# Side-chain edits in a minibinder against ribonuclease VapC

The target was ribonuclease VapC from Bosea sp. CRIB-10.

Target sequence: MTGMAVVDASVAMKWFIDEEDVDKAELLLRSRELIAPAIILSEVGNGLWSKRGTSNIDRDLGRDLIGELPQLLKEIVPIEGLMRDATQFAFDLDRPIYDCIYLALAIQRRLPLVTADKRFIGKLDGQDFAIPVIALPRYQP

Starting binder sequence: MEEYREKAARVLEEIIERLEEKAERTGEPISRQFIRIHRILAIRLEFALDRGDPEYVEVVISIAEKVIEAIQ

Backbone model:
């Protein structure tokens, strides 16, 4: 339990793209074992595609690296066991299911969730999920 | 583990050498994405070495070798 965290695509994108708070995304990767639900793969792949015109993406590198993303993580968790809780959270928080899958994993594993998505963090303020939800800019080991 | 540290250092150096050679050949600056990836691989190699996990060191070296192949 100690020393692991759940990360989402907003954090993982900073490993591949030079964006805000890349130093904190690096610190996280240096200091903790990381897990994520399997949807992170499609979300990072979509993120690379979405930024193709503004971030000078090397398409062959992006294609090859998405296949290796699981190797940077301790565990990629299948989503079927997360979906009941994630669906409840999506309705309760009025958020798309995609964000809530990460929250469900963090709660089920009793691990912190680290995210760079400011709107998702904003929806979580004042909520008690019995696990820390950490904004990436405030991450410390 | 010393052998693994040497191998990790060599593969990371080769990435930089290949990126510099490409930039000199093409007249283009080194790709920011490749610089990011090099840094991430260095972080994971140090993580694996510090834990004494030679199997994971080899996994990350394999990724680094694929990055080298991608530098044209």
């Amino acid at each position: 339990m100690t020393g692991m965290a759940v990360v989402d695509a907003s954090v993982a994108m900073k490993w591949f793209i030079d964006e805000e708070d890349v130093d904190k995304a690096e610190l996280l990767l240096r200091s903790r074992e990381l897990i994520a639900p399997a949807i992170i793969l499609s979300e990072v792949g979509n993120g690379l595609w979405s930024k193709r015109g503004t971030s000078n993406i090397d398409r062959d590198l992006g294609r090859d690296l998405i296949g290796e993303l699981p190797q940077l993580l301790k565990e990629i968790v299948p989503i079927e066991g997360l979906m009941r809780d994630a669906t409840q959270f999506a309705f309760d928080l009025d958020r798309p299911i995609y964000d809530c899958i990460y929250l469900a994993l963090a709660i089920q594993r009793r691990l912190p969730l680290v995210t760079a998505d400011k709107r998702f963090i904003g929806k979580l303020d004042g909520q008690d999920f019995a696990i820390p939800v950490i904004a990436l800019p405030r991450y410390q080991p | 583990m010393e052998e693994y540290r040497e191998k990790a250092a060599r593969v990371l150096e080769e990435i930089i050498e290949r990126l510099e050679e490409k930039a000199e050949r093409t007249g283009e600056p080194i790709s920011r994405q490749f610089i990011r990836i090099h840094r991430i691989l260095a972080i994971r190699l140090e993580f694996a070495l510090d834990r004494g996990d030679p199997e994971y060191v080899e996994v990350v070296i394999s990724i680094a070798e694929k990055v080298i192949e991608a530098i044209q």

All structures and binding effects described here were computed, and none was measured experimentally.

## 1. Gln33Arg

In the starting design, the first reference, Gln33 of binder helix 2 hydrogen-bonded to the backbone of target Asp58 and rested against Leu61. Gln33Arg was predicted to weaken binding greatly. No reliable bound arrangement emerged, possibly because the longer, charged side chain did not fit beside the target loop.

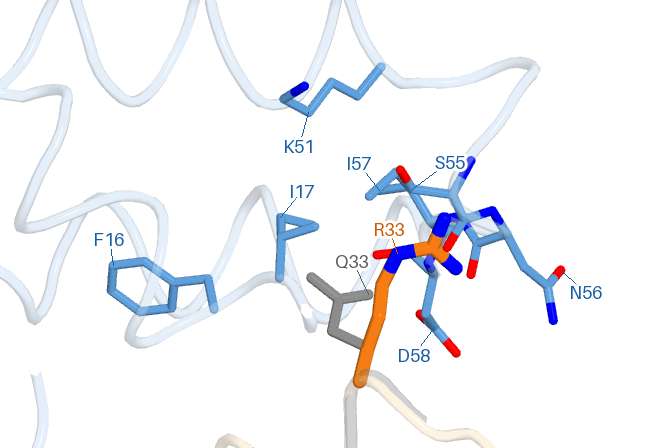
Gln33Arg near target Phe16, Ile17 and Ser55 to Asp58, with the old side chain gray, the new one orange and target residues blue. The close-ups each come from a single predicted structure, whose polar contacts are dashed; some don't hold up in repeat predictions, and the text doesn't count them.

## 2. Arg44Leu and Arg51Ile

On helix 2, Arg44 touched target Leu29 and hydrogen-bonded to its backbone, while Arg51 paired with target Glu33 but lay near the like-charged Lys74. The design with Arg44Leu and Arg51Ile scored above the reference and replaced it. Leu44 packed against target Glu68 and Leu72, whereas Ile51 found no lasting partner. Better nonpolar packing or relief of repulsion could account for the gain.

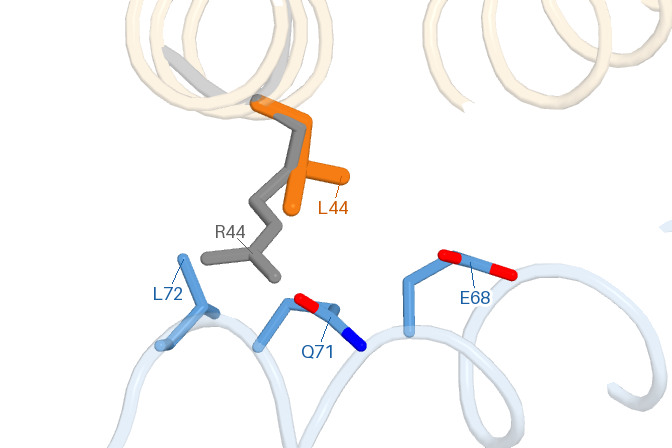
Arg44Leu beside target Glu68, Gln71 and Leu72.

## 3. Arg39Phe

Arg39, on helix 2, formed a salt bridge with target Glu26. The calculation strongly disfavored Arg39Phe. The ring reached target Glu26, Leu29 and Arg30, but this wider contact apparently could not compensate for the lost charge pair.

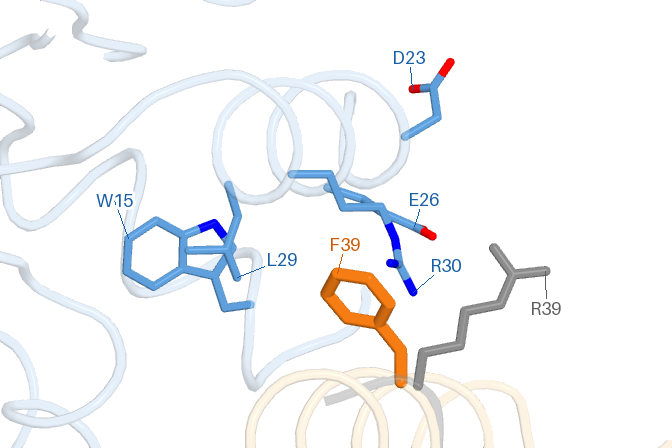
Arg39Phe with target Glu26, Leu29 and Arg30.

## 4. Ile63Met

Ile63, on helix 3, lay against target Asp64 and Glu68. Ile63Met scored far below the reference. Methionine kept both contacts and added target Leu65, while binder Gln33 and Ile43 each lost a partner. These small shifts did not readily explain so large a penalty.

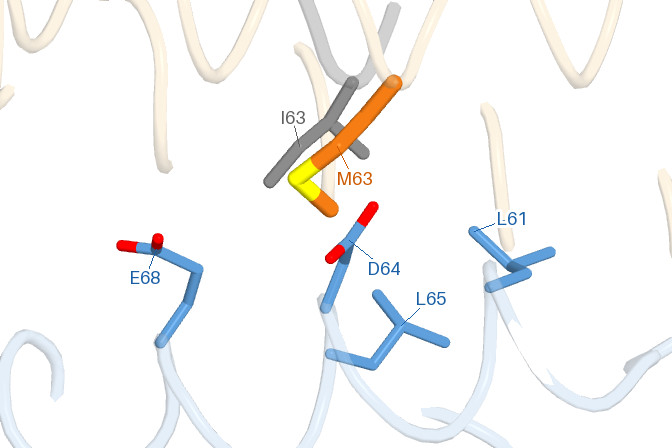
Ile63Met with target Asp64, Leu65 and Glu68.

## 5. Ile40Glu

Ile40, midway along helix 2, contacted target Trp15, Phe16 and Leu72. With Ile40Glu, predicted binding weakened sharply. The binder could not be placed with confidence, probably because burying a carboxylate in this hydrophobic patch was costly.

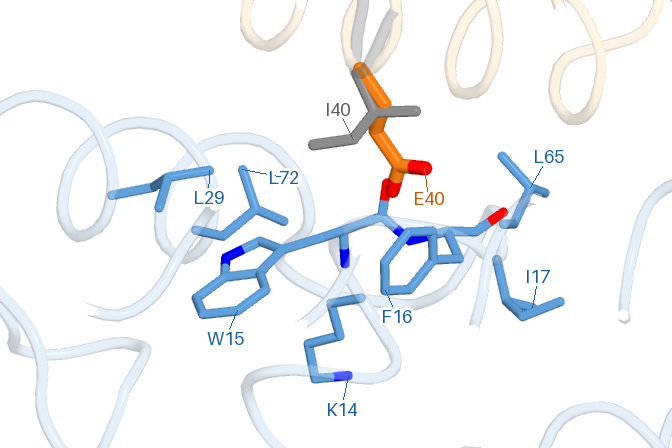
Ile40Glu near target Trp15, Phe16 and Leu72.

## 6. Arg36His and Ile40Ala

On helix 2, Arg36 lay across target Trp15, Phe16, Ile17 and Val22 and paired with Glu26, next to the hydrophobic patch covered by binder Ile40. Together, Arg36His and Ile40Ala were heavily disfavored. His36 hydrogen-bonded to the backbone of target Lys14 but lacked the salt bridge, and Ala40 only grazed Trp15 and Phe16. Either the missing charge or the underfilled patch could have been responsible.

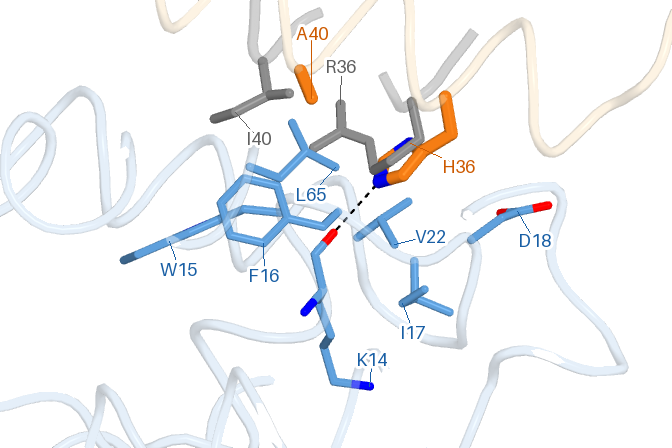
Arg36His and Ile40Ala with target Lys14 to Asp18 and Val22.

## 7. Phe34Tyr and Ile43Met

Phe34 brushed target Asn56, and Ile43, farther along helix 2, contacted target Glu26, Leu29 and Arg30. Combining Phe34Tyr with Ile43Met was predicted to weaken binding substantially. The binder shifted, bringing Tyr34 onto target Asp58 and Leu61. Met43 lacked the contact with target Leu29, and binder Leu44 left target Leu72. Lost hydrophobic packing was a plausible cause, though neither edit was tested alone.

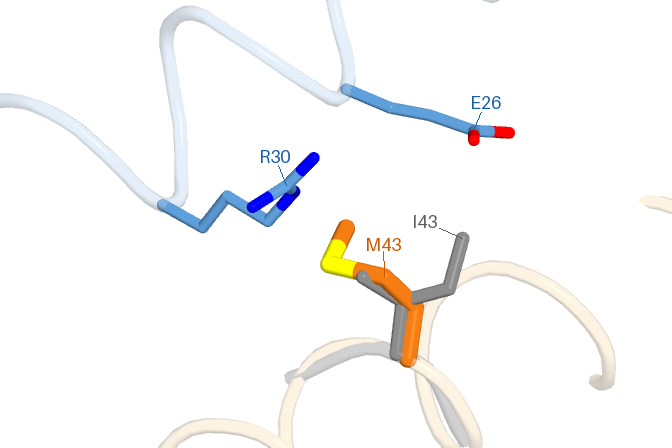
Ile43Met beside target Glu26 and Arg30.

## 8. Tyr56Asn

Binder Tyr56, on helix 3, hydrogen-bonded to target Glu68 and leaned on both it and Gln71. Tyr56Asn scored far above the reference and was carried forward. Asparagine retained the hydrogen bond and the Gln71 contact, while binder Phe47 gained target Leu29 and binder Arg36 gained target Asp18. The smaller polar side chain may have let the binder settle more snugly.

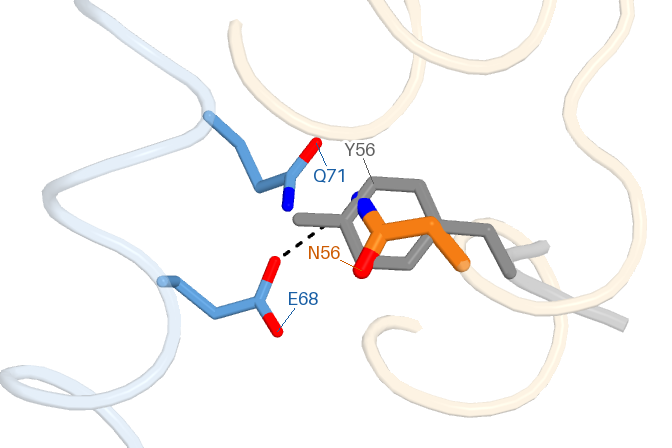
Tyr56Asn beside target Glu68 and Gln71.

## 9. Glu14Arg, Ile51Arg and Ala70Leu

Glu14 (helix 1), Ile51 (helix 2) and Ala70 (helix 3) had no persistent target contacts. Glu14Arg, Ile51Arg and Ala70Leu were jointly predicted to strengthen binding, and this design became the reference. Arg14 still made no steady contact, the restored Arg51 now hydrogen-bonded to target Gln71, and Leu70 packed against target Asp58 and Leu61. Binder Val67 also reached Leu61, and binder Gln33 bonded to the backbone of target Ser55. The broader interface probably helped, although individual contributions were unresolved.

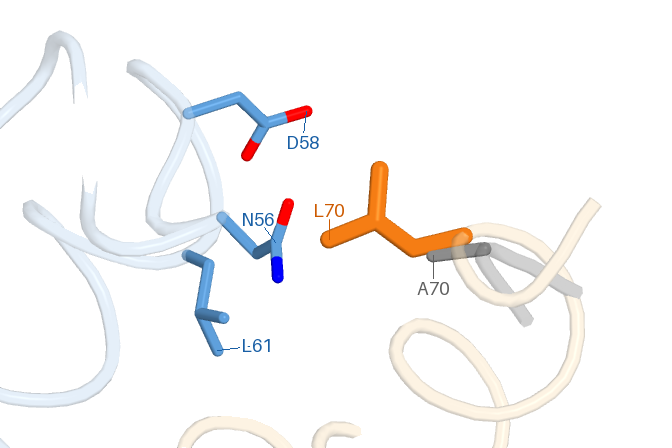
Ala70Leu with target Asn56, Asp58 and Leu61.

## 10. Leu44Met

Binder Leu44 rested on target Glu68 and Leu72. Leu44Met scored about level with the reference, which was kept. Methionine preserved both contacts and extended to target Phe16, suggesting that either aliphatic side chain filled the site adequately.

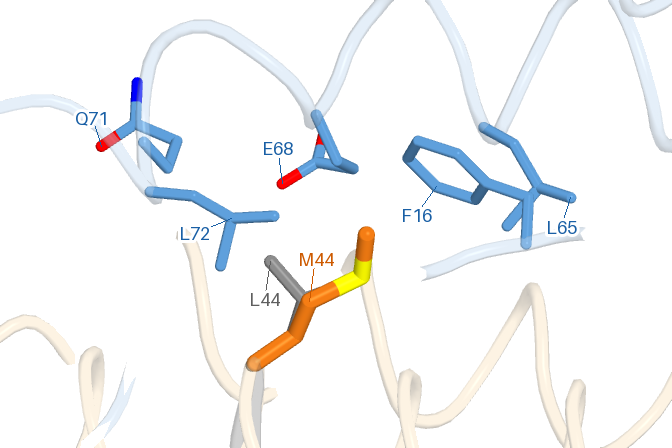
Leu44Met with target Phe16, Glu68 and Leu72.

## 11. Gln33Asp and Phe47His

Binder Gln33 now hydrogen-bonded to the backbones of target Phe16, Asp18 and Ser55, while Phe47, on helix 2, covered target Leu29 and Leu72. The calculation disfavored Gln33Asp with Phe47His. Asp33 bonded instead to the backbone of target Asn56, and His47 made only glancing contact with Gln71 and Leu72. The loss could have come from the disrupted hydrogen bonds, the reduced hydrophobic cover or both.

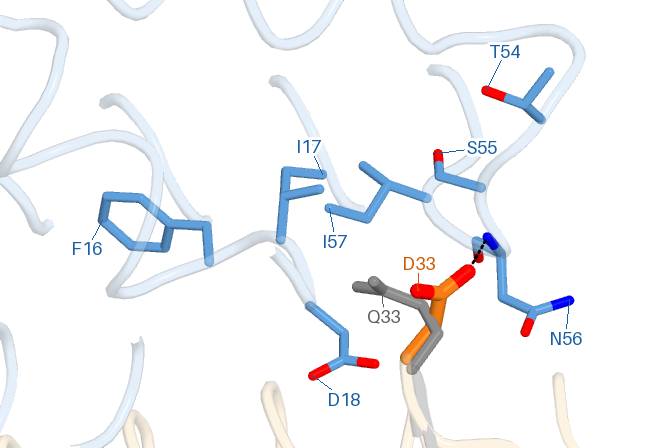
Gln33Asp among target Phe16 to Asp18 and Thr54 to Ile57.

## 12. Phe34His

Binder Phe34 sat against target Asn56. Predicted binding was essentially unchanged by Phe34His, and the edit was not retained. Histidine made the same contact, so this polar neighbor seemed not to require a hydrophobic ring.

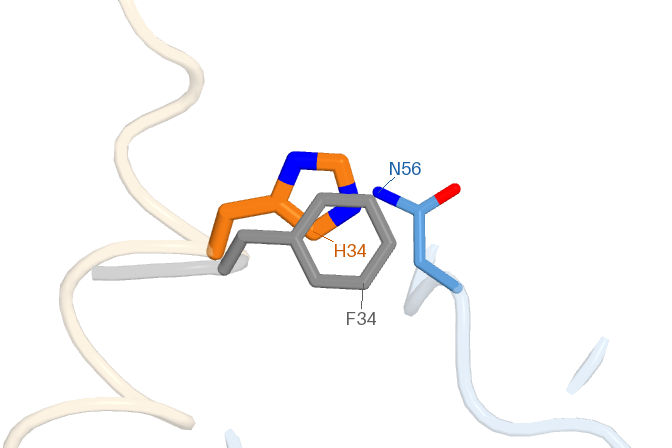
Phe34His beside target Asn56.

## 13. Lys7Arg, Ile40Val and Ile43Val

Lys7, on helix 1, had no steady target partner. Binder Ile40 touched target Trp15, Phe16 and Leu72, and binder Ile43 touched Glu26, Leu29 and Arg30. The combination of Lys7Arg, Ile40Val and Ile43Val was neither favored nor disfavored, leaving the reference in place. Arg7 stayed clear of the target, Val40 kept Trp15 and Phe16, and Val43 kept only Leu29. Those hydrophobic contacts may have been the ones that mattered most.

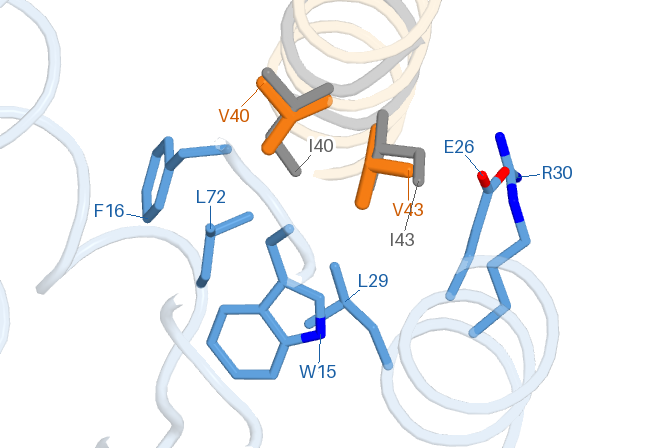
Ile40Val and Ile43Val with target Trp15, Phe16, Glu26, Leu29, Arg30 and Leu72.

## 14. Ile40Leu and Lys66His

Binder Ile40 occupied its patch at target Trp15, Phe16 and Leu72, while Lys66, on helix 3, paired with target Asp64 near the like-charged Arg63. Ile40Leu with Lys66His scored much the same as the reference and was not adopted. Leu40 held Trp15 and Phe16. His66 hydrogen-bonded to target Asp58 and touched Leu61, perhaps offsetting the lost salt bridge.

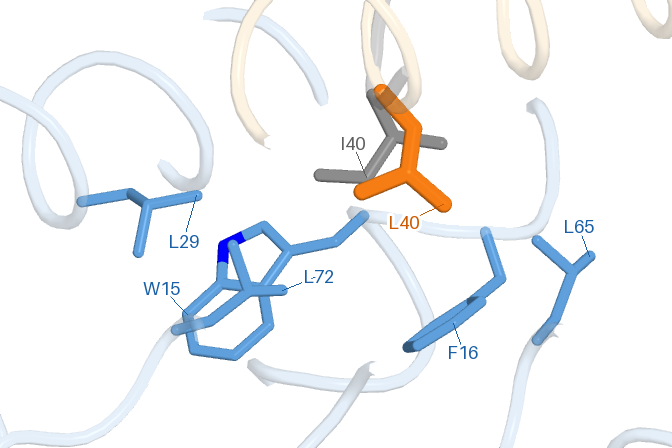
Ile40Leu near target Trp15, Phe16 and Leu72.

## 15. Gln33Ile and Lys66Thr

Binder Gln33 linked the backbones of two target loops, and binder Lys66 paired with target Asp64. A large drop in predicted binding followed Gln33Ile and Lys66Thr. Ile33 touched target Ser55 and Asn56 but had no side-chain group for hydrogen bonding, and Thr66 made no stable contact. Removing polar anchors from both helices was the likely cause, with the share of each unknown.

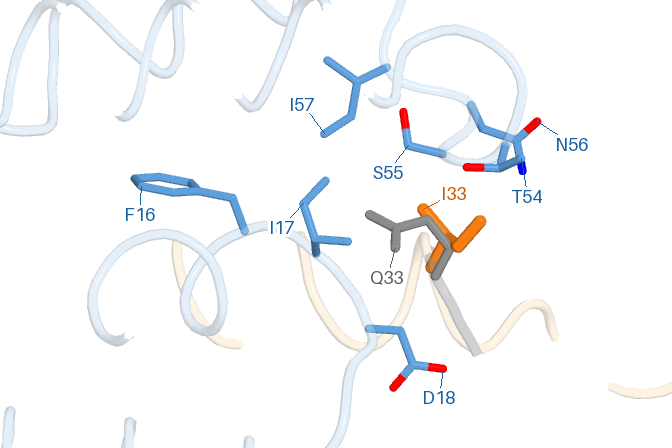
Gln33Ile among target Phe16 to Asp18 and Thr54 to Ile57.

## 16. Arg36Asn and Leu44Phe

Binder Arg36 spanned target Trp15 to Asp18 and Val22, bonding to the Trp15 backbone and pairing with Glu26. Binder Leu44 contacted target Glu68 and Leu72. The design with Arg36Asn and Leu44Phe scored below the reference. Asn36 retained only Asp18, while Phe44 added target Phe16 and binder Ile40 lost Leu72. Loss of the arginine's network was a likely contributor, but crowding by phenylalanine could not be excluded.

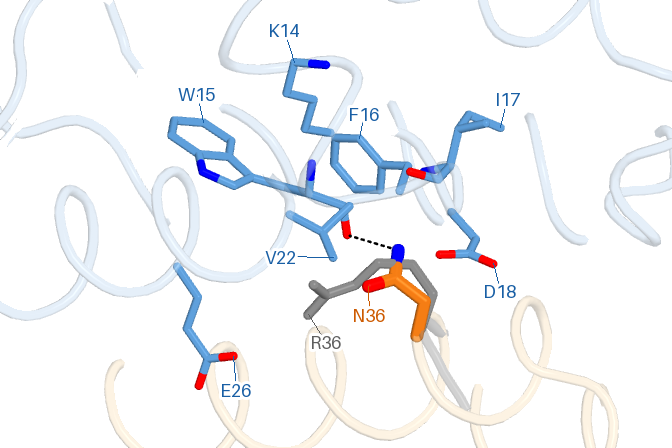
Arg36Asn with target Lys14 to Asp18, Val22 and Glu26.

## Final design and target preferences

Design 9 was the best overall. It carried Glu14Arg, Arg44Leu, Tyr56Asn and Ala70Leu, scored far above the starting design and had a confidently predicted interface.

Final binder sequence: MEEYREKAARVLERIIERLEEKAERTGEPISRQFIRIHRILAILLEFALDRGDPENVEVVISIAEKVIELIQ

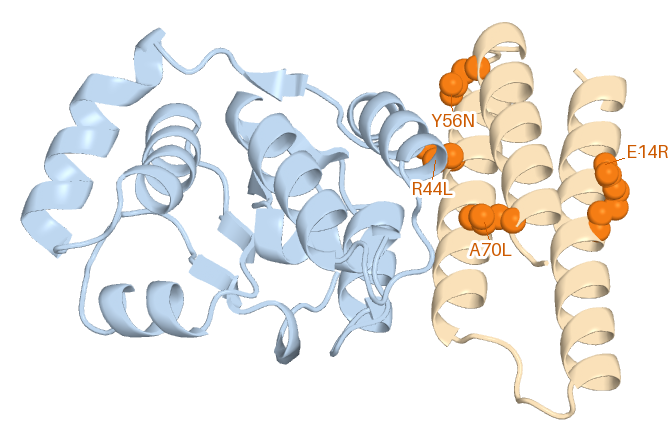
The final complex, with the target pale blue, the binder pale orange and side chains differing from the start shown as orange spheres.

The predictions favored a hydrophobic face on binder helix 2, with positions 40, 43, 44 and 47 covering target Trp15, Phe16, Leu29 and Leu72. Designs with isoleucine, valine or leucine at 40, isoleucine or valine at 43, and leucine or methionine at 44 scored similarly, alongside phenylalanine at 47.

Around this core, the favored binder kept Gln33 for hydrogen bonds to the target's loop backbones, and Arg36 and Arg39 for salt bridges to target Glu26. On helix 3, the calculation preferred a small polar asparagine at 56 and isoleucine at 63. Binder Leu70 against target Leu61 and binder Arg51 against target Gln71 were supported only as part of a combined change.

The clearest edits to avoid, each disfavored on its own, were Gln33Arg, Arg39Phe, Ile40Glu and Ile63Met. Combinations that stripped polar anchors or thinned the hydrophobic core also scored poorly, and additional contacts alone did not ensure stronger predicted binding.